# Fitting a minibinder to the helical face of an Hpt domain

This site asks a binder to cover exposed leucine, isoleucine and tryptophan side chains while accommodating the acidic, basic and polar groups around them. Burying hydrocarbon is favorable, but taking water away from a charge is costly unless a partner replaces it. The target is an Hpt domain protein from an unclassified Methyloversatilis, and the binder has 94 residues.

Target sequence: MPPDSDIAANPVIDAVRIDDLRALLGDALDDILRTWLEDAPAGLAAARRAGQAGEPDALIKAIHGVKGSAGNVGAIELSEVSGVLERRLKRADPALDLDAELTRLDTCYTRAACHIRTLIRS

Starting binder: SEKELIKMAIEVAKQMSDEQQDLLHELLLILVYDPENEEHKEILKEVENGDEELLEIAEKLADFVYENEINAGYVYVLLKGLGRYYRRKKAENQ

Here is the predicted structure of the unmutated complex.
């Protein structure tokens, strides 16, 4: 596995990804990041509701959505932890404590949100 | 190709109301994940009859999402965020 960059990414936020998005989107990135900040909690809440309802397919779909959108906006910790949870859910890991894992995702979101708010300029 | 997605999203954001953008997102999910469902086919037909341009845009986005393996949730965040941006810029210039 060849990481070609010596620049350490923030383990919560992928700074290179943020820089790339800023180059592509300019000031519009601020509104896109605000939109993600608002929508990601809804995705996590949907995952929690699906878990409480005993709906594993809906749960996996919600977690997949959180993983994908987080990764694309540069919230790499949340994306990586969501990906691990998604894989455990798909294999029906009997050791999985779902409430604990969803709480872990909430914590990852909080760290990402704190960092992303410092990146928003307007 | 992400540049192409962003250009398409900018055009959508400039032309469409919030309601049209929400419908566009629903159409995108249908086209990407479940286009063969008979209930969804009826929805697509109704949109074609009522707003053919919106369906054409949804189909272009869906093709792009498929070809580039892009996350549909990211597309939603991109569209909604750009819509907010352009409405804010419009208000600032008045």
């Amino acid at each position: 596995m060849p990481p070609d960059s010596d620049i350490a990414a923030n383990p919560v936020i992928d700074a290179v990804r943020i820089d790339d998005l800023r180059a592509l989107l300019g000031d519009a990135l601020d509104d896109i990041l605000r939109t993600w900040l608002e929508d990601a909690p809804a995705g996590l809440a949907a995952a929690r509701r699906a878990g409480q309802a005993g709906e594993p397919d809906a749960l996996i779909k919600a977690i997949h959505g959180v993983k994908g959108s987080a990764g694309n906006v540069g919230a790499i910790e949340l994306s990586e932890v969501s990906g691990v949870l998604e894989r455990r859910l798909k294999r029906a890991d009997p050791a999985l404590d779902l409430d604990a894992e969803l709480t872990r995702l909430d914590t990852c979101y909080t760290r990402a949100a704190c960092h992303i708010r410092t990146l928003i300029r307007s | 190709s992400e540049k192409e997605l962003i250009k398409m999203a900018i055009e959508v954001a400039k032309q469409m109301s919030d309601e049209q953008q929400d419908l566009l997102h629903e159409l995108l999910l249908i086209l990407v994940y479940d286009p063969e469902n008979e209930e969804h086919k009826e929805i697509l037909k109704e949109v074609e009859n009522g707003d053919e341009e919106l369906l054409e845009i949804a189909e272009k986005l869906a093709d792009f999402v498929y070809e580039n393996e892009i996350n549909a949730g990211y597309v939603y965040v991109l569209l909604k965020g750009l819509g907010r941006y352009y409405r804010r810029k419009k208000a600032e210039n008045q």

All structures and changes in binding described here come from computer prediction, with no experimental measurement. Each round makes replacements in the template, the best binder so far, and is compared with it.

## Round 1: p.Tyr74Asn/p.Tyr85Phe

Predicted binding is reduced by these two helix 5 replacements. Phe85 keeps the tyrosine's packing against target Asp27, Ala28 and Asp31. Asn74 still touches target Asn72 and adds a hydrogen bond to it, but binder Leu78 loses target Leu25 and Ile32. Removing the ring at 74 may loosen nearby packing, although the missing hydroxyl at 85 could also matter.

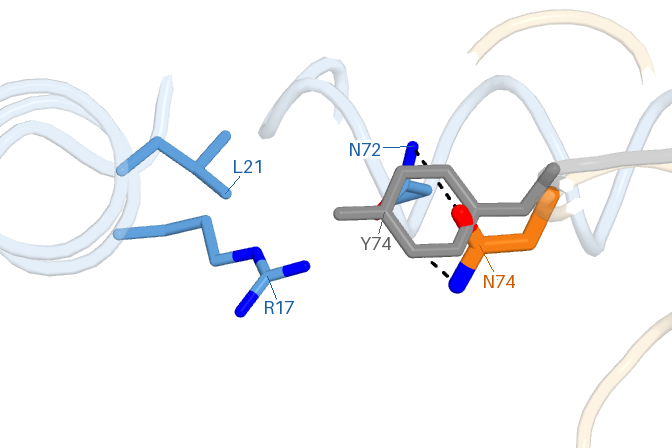
The p.Tyr74Asn site, with the old side chain in gray, the new one in orange, and target Arg17, Leu21 and Asn72 in blue. Here and below, any dashes link polar atoms that lie close in one sampled model; only those that persist from model to model count as bonds in the text.

## Round 2: p.Asn71Leu/p.Gly81Tyr/p.Tyr85Lys

This combination is predicted to be very harmful, and the binder docks differently. Loop residue 71 moves from target Gly68 to Trp36 and Ser69, while Lys85 gives up the tyrosine's contacts. Gly81 only grazes target Asp31, Ile32 and Thr35, whereas Tyr81 meets target Ala28. A ring in place of glycine may keep the helices from approaching closely.

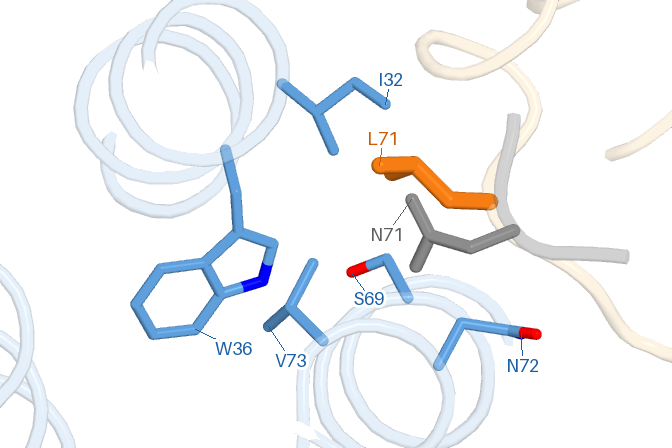
The p.Asn71Leu site near target Trp36, Ser69 and Asn72, with the old binder laid onto the new pose.

## Round 3: p.Arg84Gln

Glutamine at 84 leaves predicted binding essentially unchanged, and the template keeps arginine. The neutral amide preserves the hydrogen bond from helix 5 to target Thr35 but cannot form the salt bridge with target Glu38. That charge pair therefore appears dispensable.

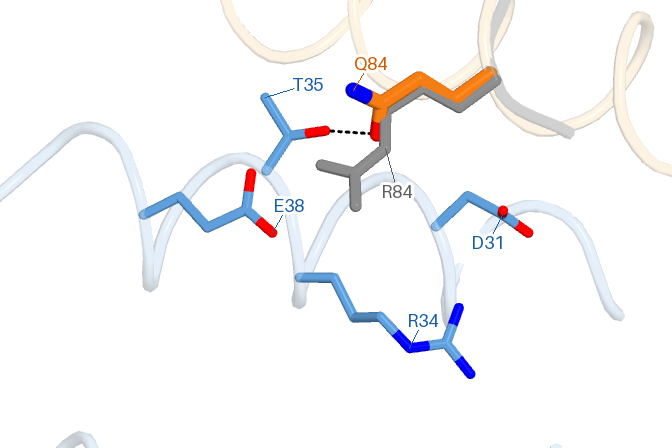
The p.Arg84Gln site beside target Asp31, Arg34, Thr35 and Glu38.

## Round 4: p.Glu2Met/p.Gly81Val/p.Arg88Glu

Predicted binding is sharply reduced, and the variant cannot be placed reliably on the target. In the template, Glu2 on helix 1 pairs with target Arg17, and Arg88 on helix 5 pairs with target Asp31. The replacements neutralize one binder charge, reverse the other and add a branched side chain at 81. Any of these could contribute.

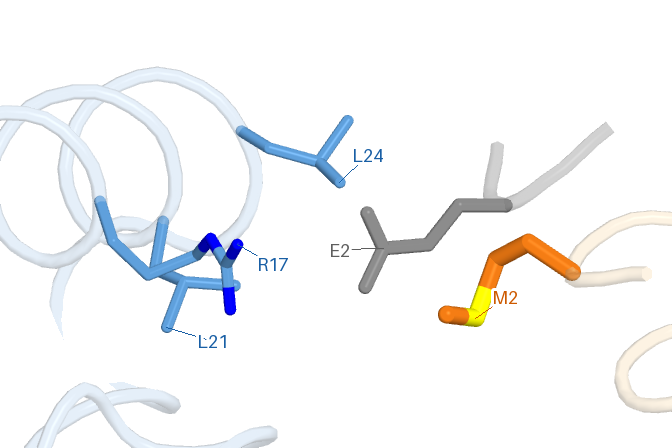
The p.Glu2Met site with target Arg17, Leu21 and Leu24.

## Round 5: p.Val77Tyr/p.Arg84Tyr/p.Arg88Asn

Together, these helix 5 replacements greatly reduce predicted binding. Tyr77 keeps valine's contacts with target Thr35 and Trp36 and extends to Asp39 and Ser69. Tyr84 merely rests against target Asp31, and Asn88 has no stable partner. Losing both arginine salt bridges, to target Glu38 and Asp31, may be costly, as may the bulk at 77.

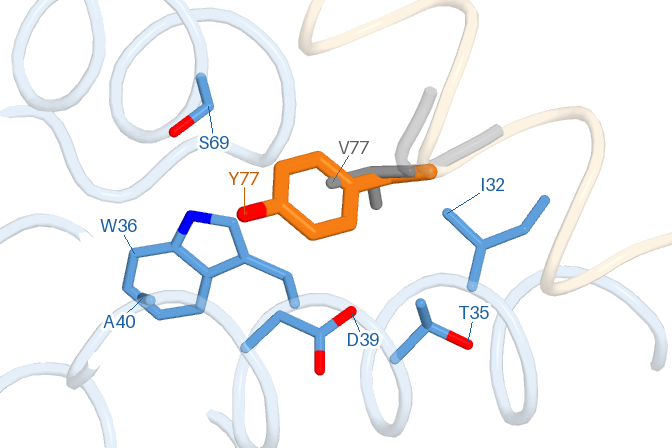
The p.Val77Tyr site among target Thr35, Trp36, Asp39 and Ser69.

## Round 6: p.Leu29His

Histidine at 29 improves predicted binding and enters the template. Neither side chain at this helix 2 position touches the target consistently in this comparison. Elsewhere, binder Asn71 gains a hydrogen bond to the backbone of target Ser69, and binder Leu78 loses target Leu25. These contacts do not clearly explain the gain.

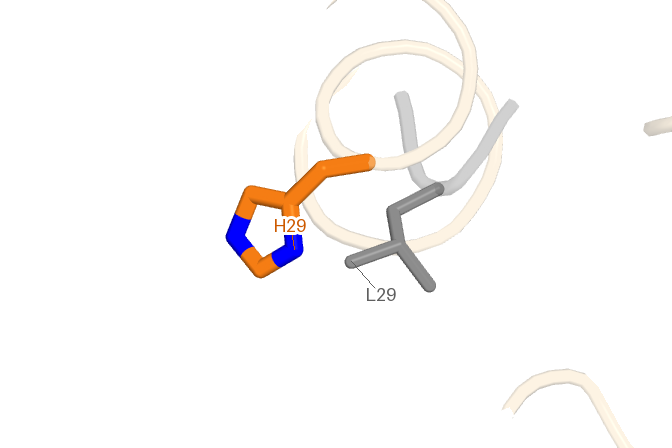
The p.Leu29His site, with no target residue close enough to draw.

## Round 7: p.Val77Lys/p.Arg84Asn/p.Tyr85His

The three replacements are predicted to be strongly harmful. Lys77 forms a salt bridge with target Asp39 but abandons valine's packing against Ile32, Thr35 and Trp36. Asn84 keeps the hydrogen bond to target Thr35 without the Glu38 bridge, and His85 retains its packing while adding a hydrogen bond to target Asp31. The new polar contacts seem poor compensation for lost nonpolar cover.

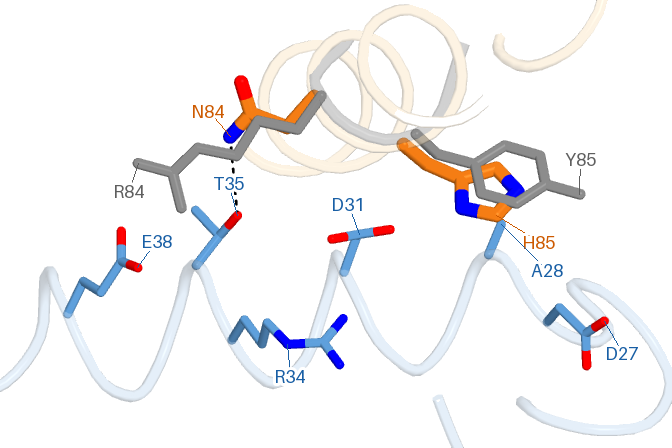
The p.Tyr85His/p.Arg84Asn sites along target Asp27, Asp31, Thr35 and Glu38.

## Round 8: p.Asn71Asp/p.Val77Leu/p.Gly81Lys

A large reduction in predicted binding follows, with no trustworthy docking arrangement. In the template, Asn71 lies against target Gly68 and Ser69, Val77 covers target Ile32, Thr35 and Trp36, and Gly81 skims the same target helix. Two added charges and extra bulk may be hard to accommodate, but their effects cannot be separated.

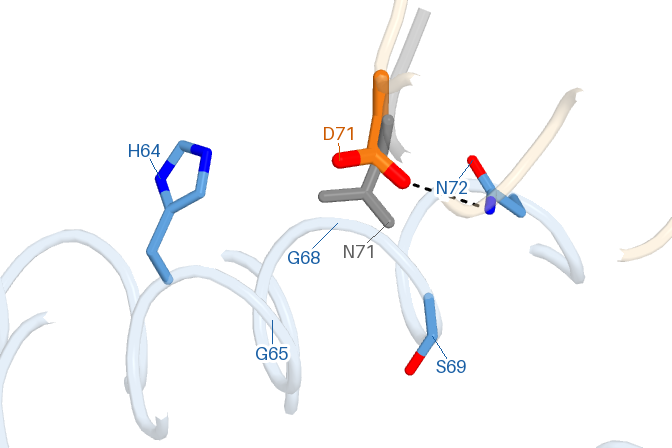
The p.Asn71Asp site near target His64, Gly68 and Ser69.

## Round 9: p.Glu2Asp/p.Tyr74Arg

Predicted binding is greatly reduced with this pair. Asp2 preserves the salt bridge to target Arg17. Tyr74 hydrogen bonds to that same arginine, whereas Arg74 brings a positive charge close to it, and binder Val77 loses target Ile32 and Thr35. Repulsion is a plausible cause, though the shorter acid at 2 is not tested alone.

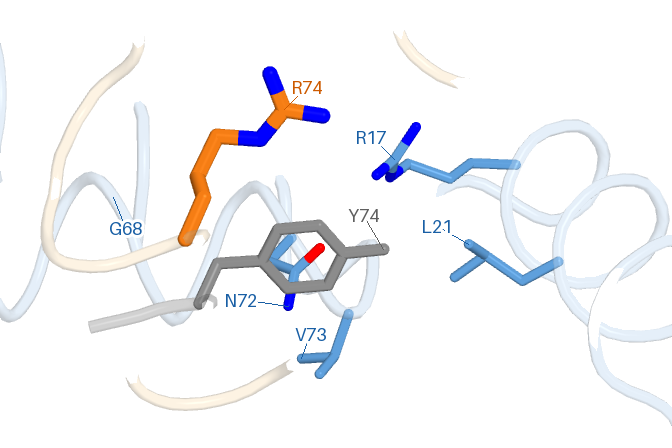
The p.Tyr74Arg site with target Arg17, Gly68 and Asn72.

## Round 10: p.Val32Asp/p.Glu48Val/p.Ile57Lys

This set is predicted to be helpful, and all three replacements join the template. In a binder loop, Asp32 forms a salt bridge with target Lys61 where valine has no lasting contact. Val48 on helix 3 and Lys57 on helix 4 lack stable target partners, like their predecessors. The new charge pair is the most direct explanation, but it is not isolated, and other contacts shift too: binder Tyr76 now meets target Asp39.

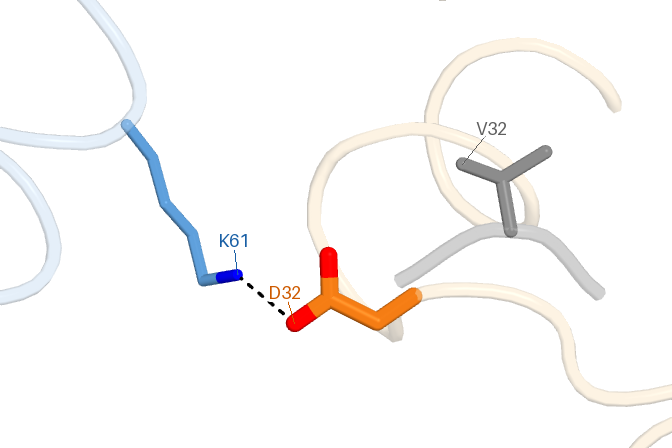
The p.Val32Asp site and target Lys61, with the old binder laid onto the new pose.

## Round 11: p.Tyr76Phe/p.Val77Ala

Trimming these helix 5 neighbors reduces predicted binding. Phe76 loses the tyrosine's contact with target Asp39. Ala77 touches target Ser69 and Asn72 in place of Ile32, Thr35, Trp36 and Asp39. Alanine may fill this space too sparsely, although the lost hydroxyl could share responsibility.

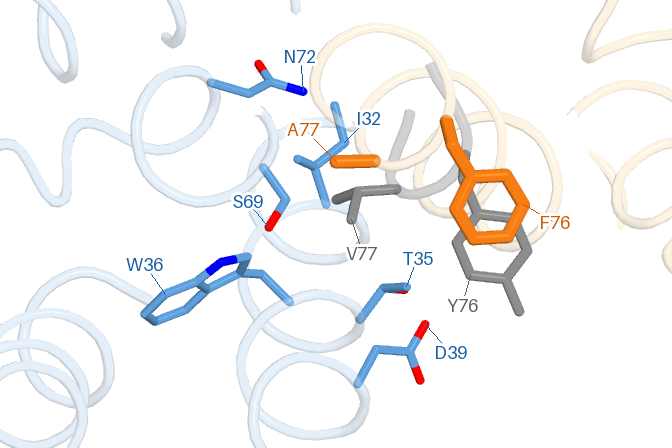
The p.Val77Ala/p.Tyr76Phe sites with target Trp36, Asp39, Ser69 and Asn72.

## Round 12: p.Asn71Arg/p.Arg84Met/p.Tyr85Ala

The trio is predicted to be severely harmful, leaving the binder's placement uncertain. It removes the Asn71 amide that bonds to the backbone of target His64, the Arg84 group that engages target Thr35 and Glu38, and the Tyr85 ring over target Ala28. Disturbing both ends of this binding stretch may leave too little to position it.

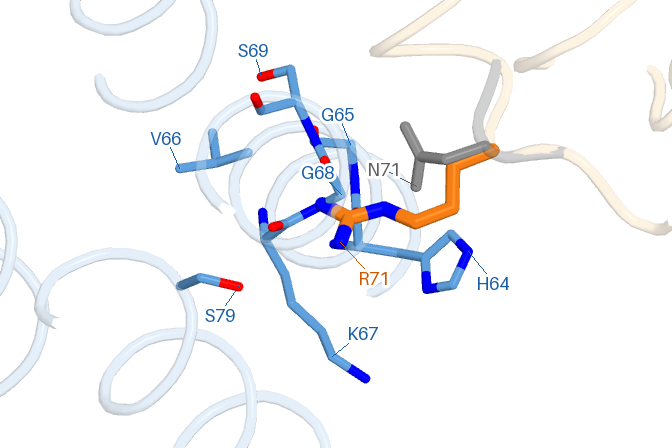
The p.Asn71Arg site near target His64, Lys67 and Gly68, with the variant laid onto the earlier design's pose.

## Round 13: p.Val77Tyr/p.Tyr85Trp

With these larger side chains, predicted binding is reduced. Trp85 keeps the tyrosine's packing and adds a hydrogen bond to target Asp27, while Tyr77 exchanges target Ile32 for Ser69. Binder Asn71 loses its bond to the target His64 backbone, and binder Leu78 leaves target Leu25. The added bulk may unseat neighboring residues.

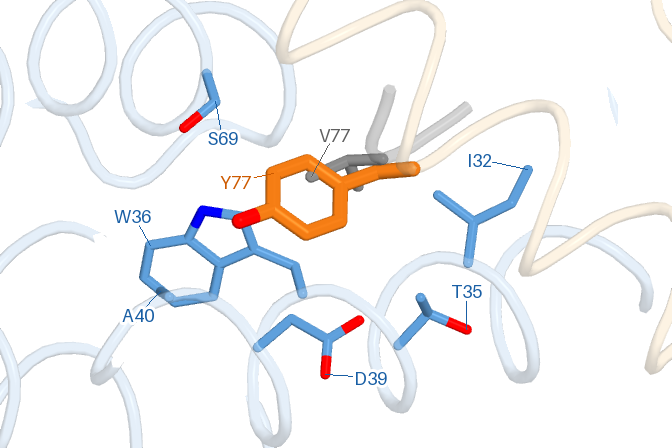
The p.Val77Tyr site against target Ile32, Trp36, Asp39 and Ser69.

## Round 14: p.Asp34Glu/p.Tyr74Arg/p.Leu78Tyr

Predicted binding is strongly reduced. Arg74 again sits near target Arg17, while Tyr78 hydrogen bonds to that arginine and trades leucine's contact with target Leu25 for Asn72. Binder loop residue 34 has no persistent target contact in either form, but nearby Asp32 loses its bridge to target Lys61. The parallel with round 9 suggests repulsion at 74 without isolating it.

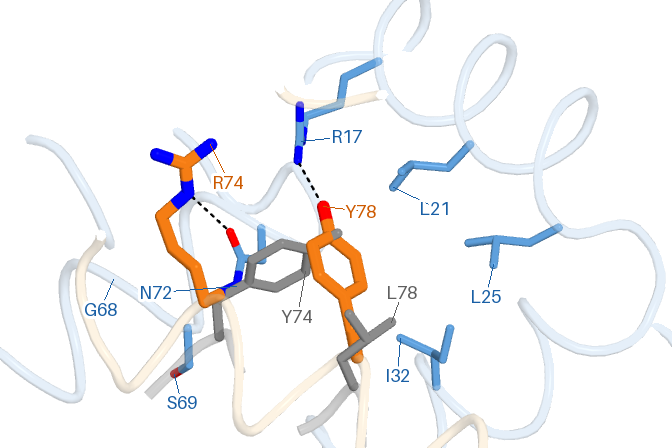
The p.Tyr74Arg/p.Leu78Tyr sites with target Arg17, Leu25, Ile32 and Asn72.

## Round 15: p.Asn49Gly/p.Tyr74Phe

This pair is predicted to be harmless but offers no clear gain, so the template stands. Binder loop position 49 remains outside the interface. Phe74 keeps the contact with target Asn72 and also reaches Val73, suggesting that the ring matters more than its hydroxyl in this template.

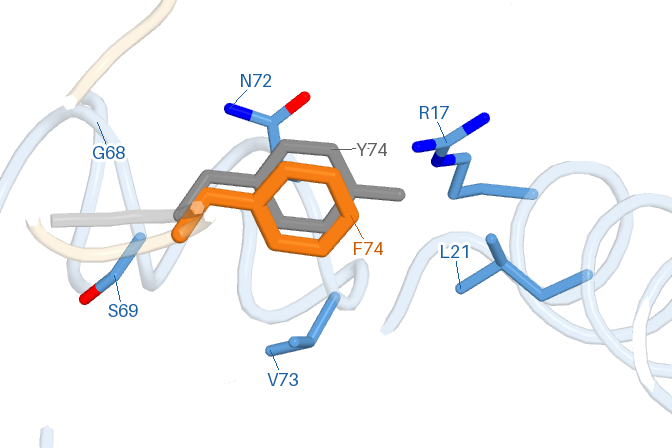
The p.Tyr74Phe site beside target Arg17, Asn72 and Val73.

## Round 16: p.His29Val/p.Val77Phe

The two replacements are predicted to be harmful. In the current template, His29 touches target Lys61 and hydrogen bonds to its backbone. Val29 does neither, and the salt bridge from binder Asp32 also disappears. Phe77 exchanges target Ile32 for Ser69, as tyrosine does. Either the weakened polar attachment or an oversized ring could account for the result.

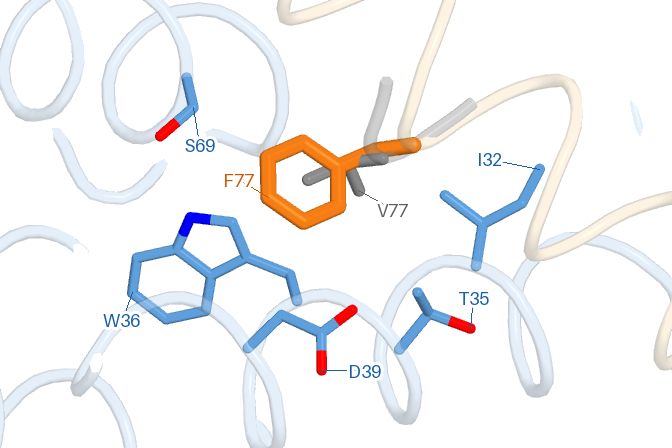
The p.Val77Phe site among target Ile32, Thr35, Trp36 and Ser69.

## Round 17: p.Arg84Lys

Predicted binding is about the same with lysine, which is not carried forward. Lys84 keeps the salt bridge to target Glu38 and touches Asp31, but loses the hydrogen bond to Thr35. Taken with round 3, this suggests that either of arginine's two polar interactions can be spared individually.

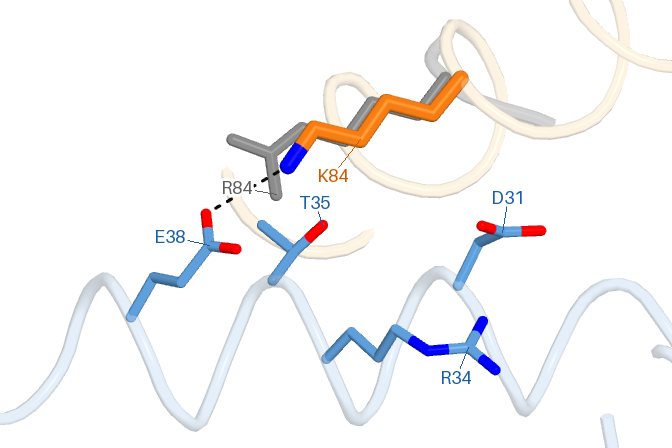
The p.Arg84Lys site with target Asp31, Thr35 and Glu38.

## Round 18: p.Gln21Ile/p.Leu78Tyr

Predicted binding is improved, and both replacements enter the template. Binder position 21, on helix 2, has no regular target contact before or after. Tyr78 leaves leucine's partners, target Leu25 and Ile32, to lie against Leu21 and Asn72 and hydrogen bond to Arg17. Binder Tyr74 also gains a bond to that arginine, and binder Asn71 gains one to target His64.

A ring tipped with a hydroxyl plausibly suits this boundary between nonpolar and charged surface. However, Ile21 may contribute indirectly, and round 14 shows that Tyr78 does not ensure a gain.

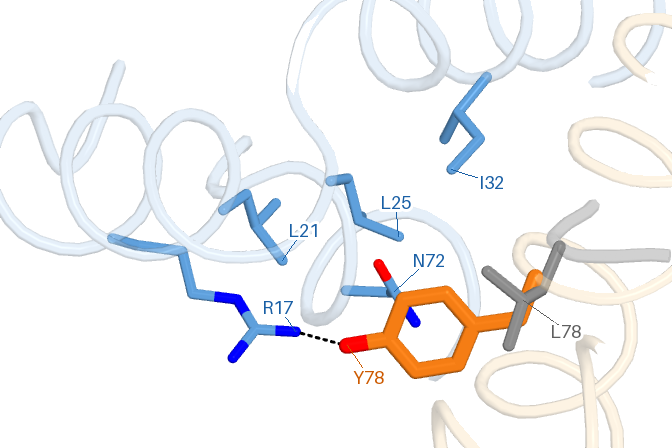
The p.Leu78Tyr site with target Arg17, Leu21, Leu25, Ile32 and Asn72.

## Round 19: p.Tyr74Gln

Glutamine at 74 reduces predicted binding. It retains the packing and backbone hydrogen bond with target Asn72, but loses tyrosine's bond to target Arg17 and its cover of target Gly68 and Gly71. Glycines leave a helix surface open to a flat ring, and a flexible amide probably covers it less well.

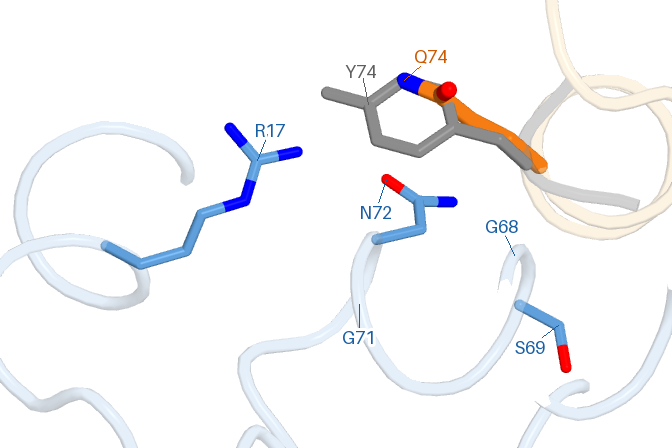
The p.Tyr74Gln site near target Arg17, Gly68, Gly71 and Asn72.

## The resulting design

The best design is the round 18 variant, whose predicted binding is greatly improved over the start and whose interface is modelled with confidence. It carries p.Gln21Ile/p.Leu29His/p.Val32Asp/p.Glu48Val/p.Ile57Lys/p.Leu78Tyr.

Final binder: SEKELIKMAIEVAKQMSDEQIDLLHELLHILDYDPENEEHKEILKEVVNGDEELLEKAEKLADFVYENEINAGYVYVYLKGLGRYYRRKKAENQ

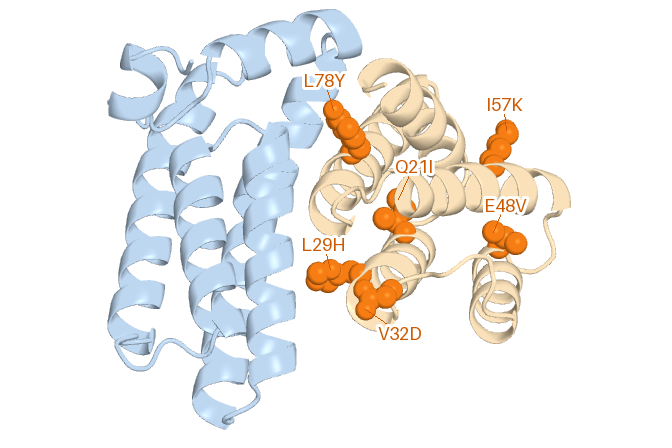
The whole final complex, with the target in pale blue, the binder in pale orange and side chains that differ from the start as orange spheres.

## What this target wants from a binder

The predictions favor an interface carried by binder helix 5 and the preceding loop. They prefer an aromatic ring at 74 against target Asn72, and the best design pairs it with Tyr78, both hydrogen bonding to target Arg17. Compact residues appear to suit the close approach: Asn71, Val77 and Gly81. Every variant altering these fares worse, though always with other replacements present.

Farther along, binder position 84 accepts arginine, lysine or glutamine, all long and polar. The favored design keeps a ring at 85 over target Ala28 and a positive charge at 88 beside target Asp31. At the edges, binder His29 and Asp32 offer polar partners to target Lys61, binder Glu2 pairs with target Arg17, and binder Ile6 covers target Leu24 and Leu25.

The predictions argue against a positive charge or an amide at 74, against rings, charge or a smaller side chain at 77, and against bulk at 81. They also disfavor removing several helix 5 contacts at once, even when a new hydrogen bond or salt bridge appears in exchange.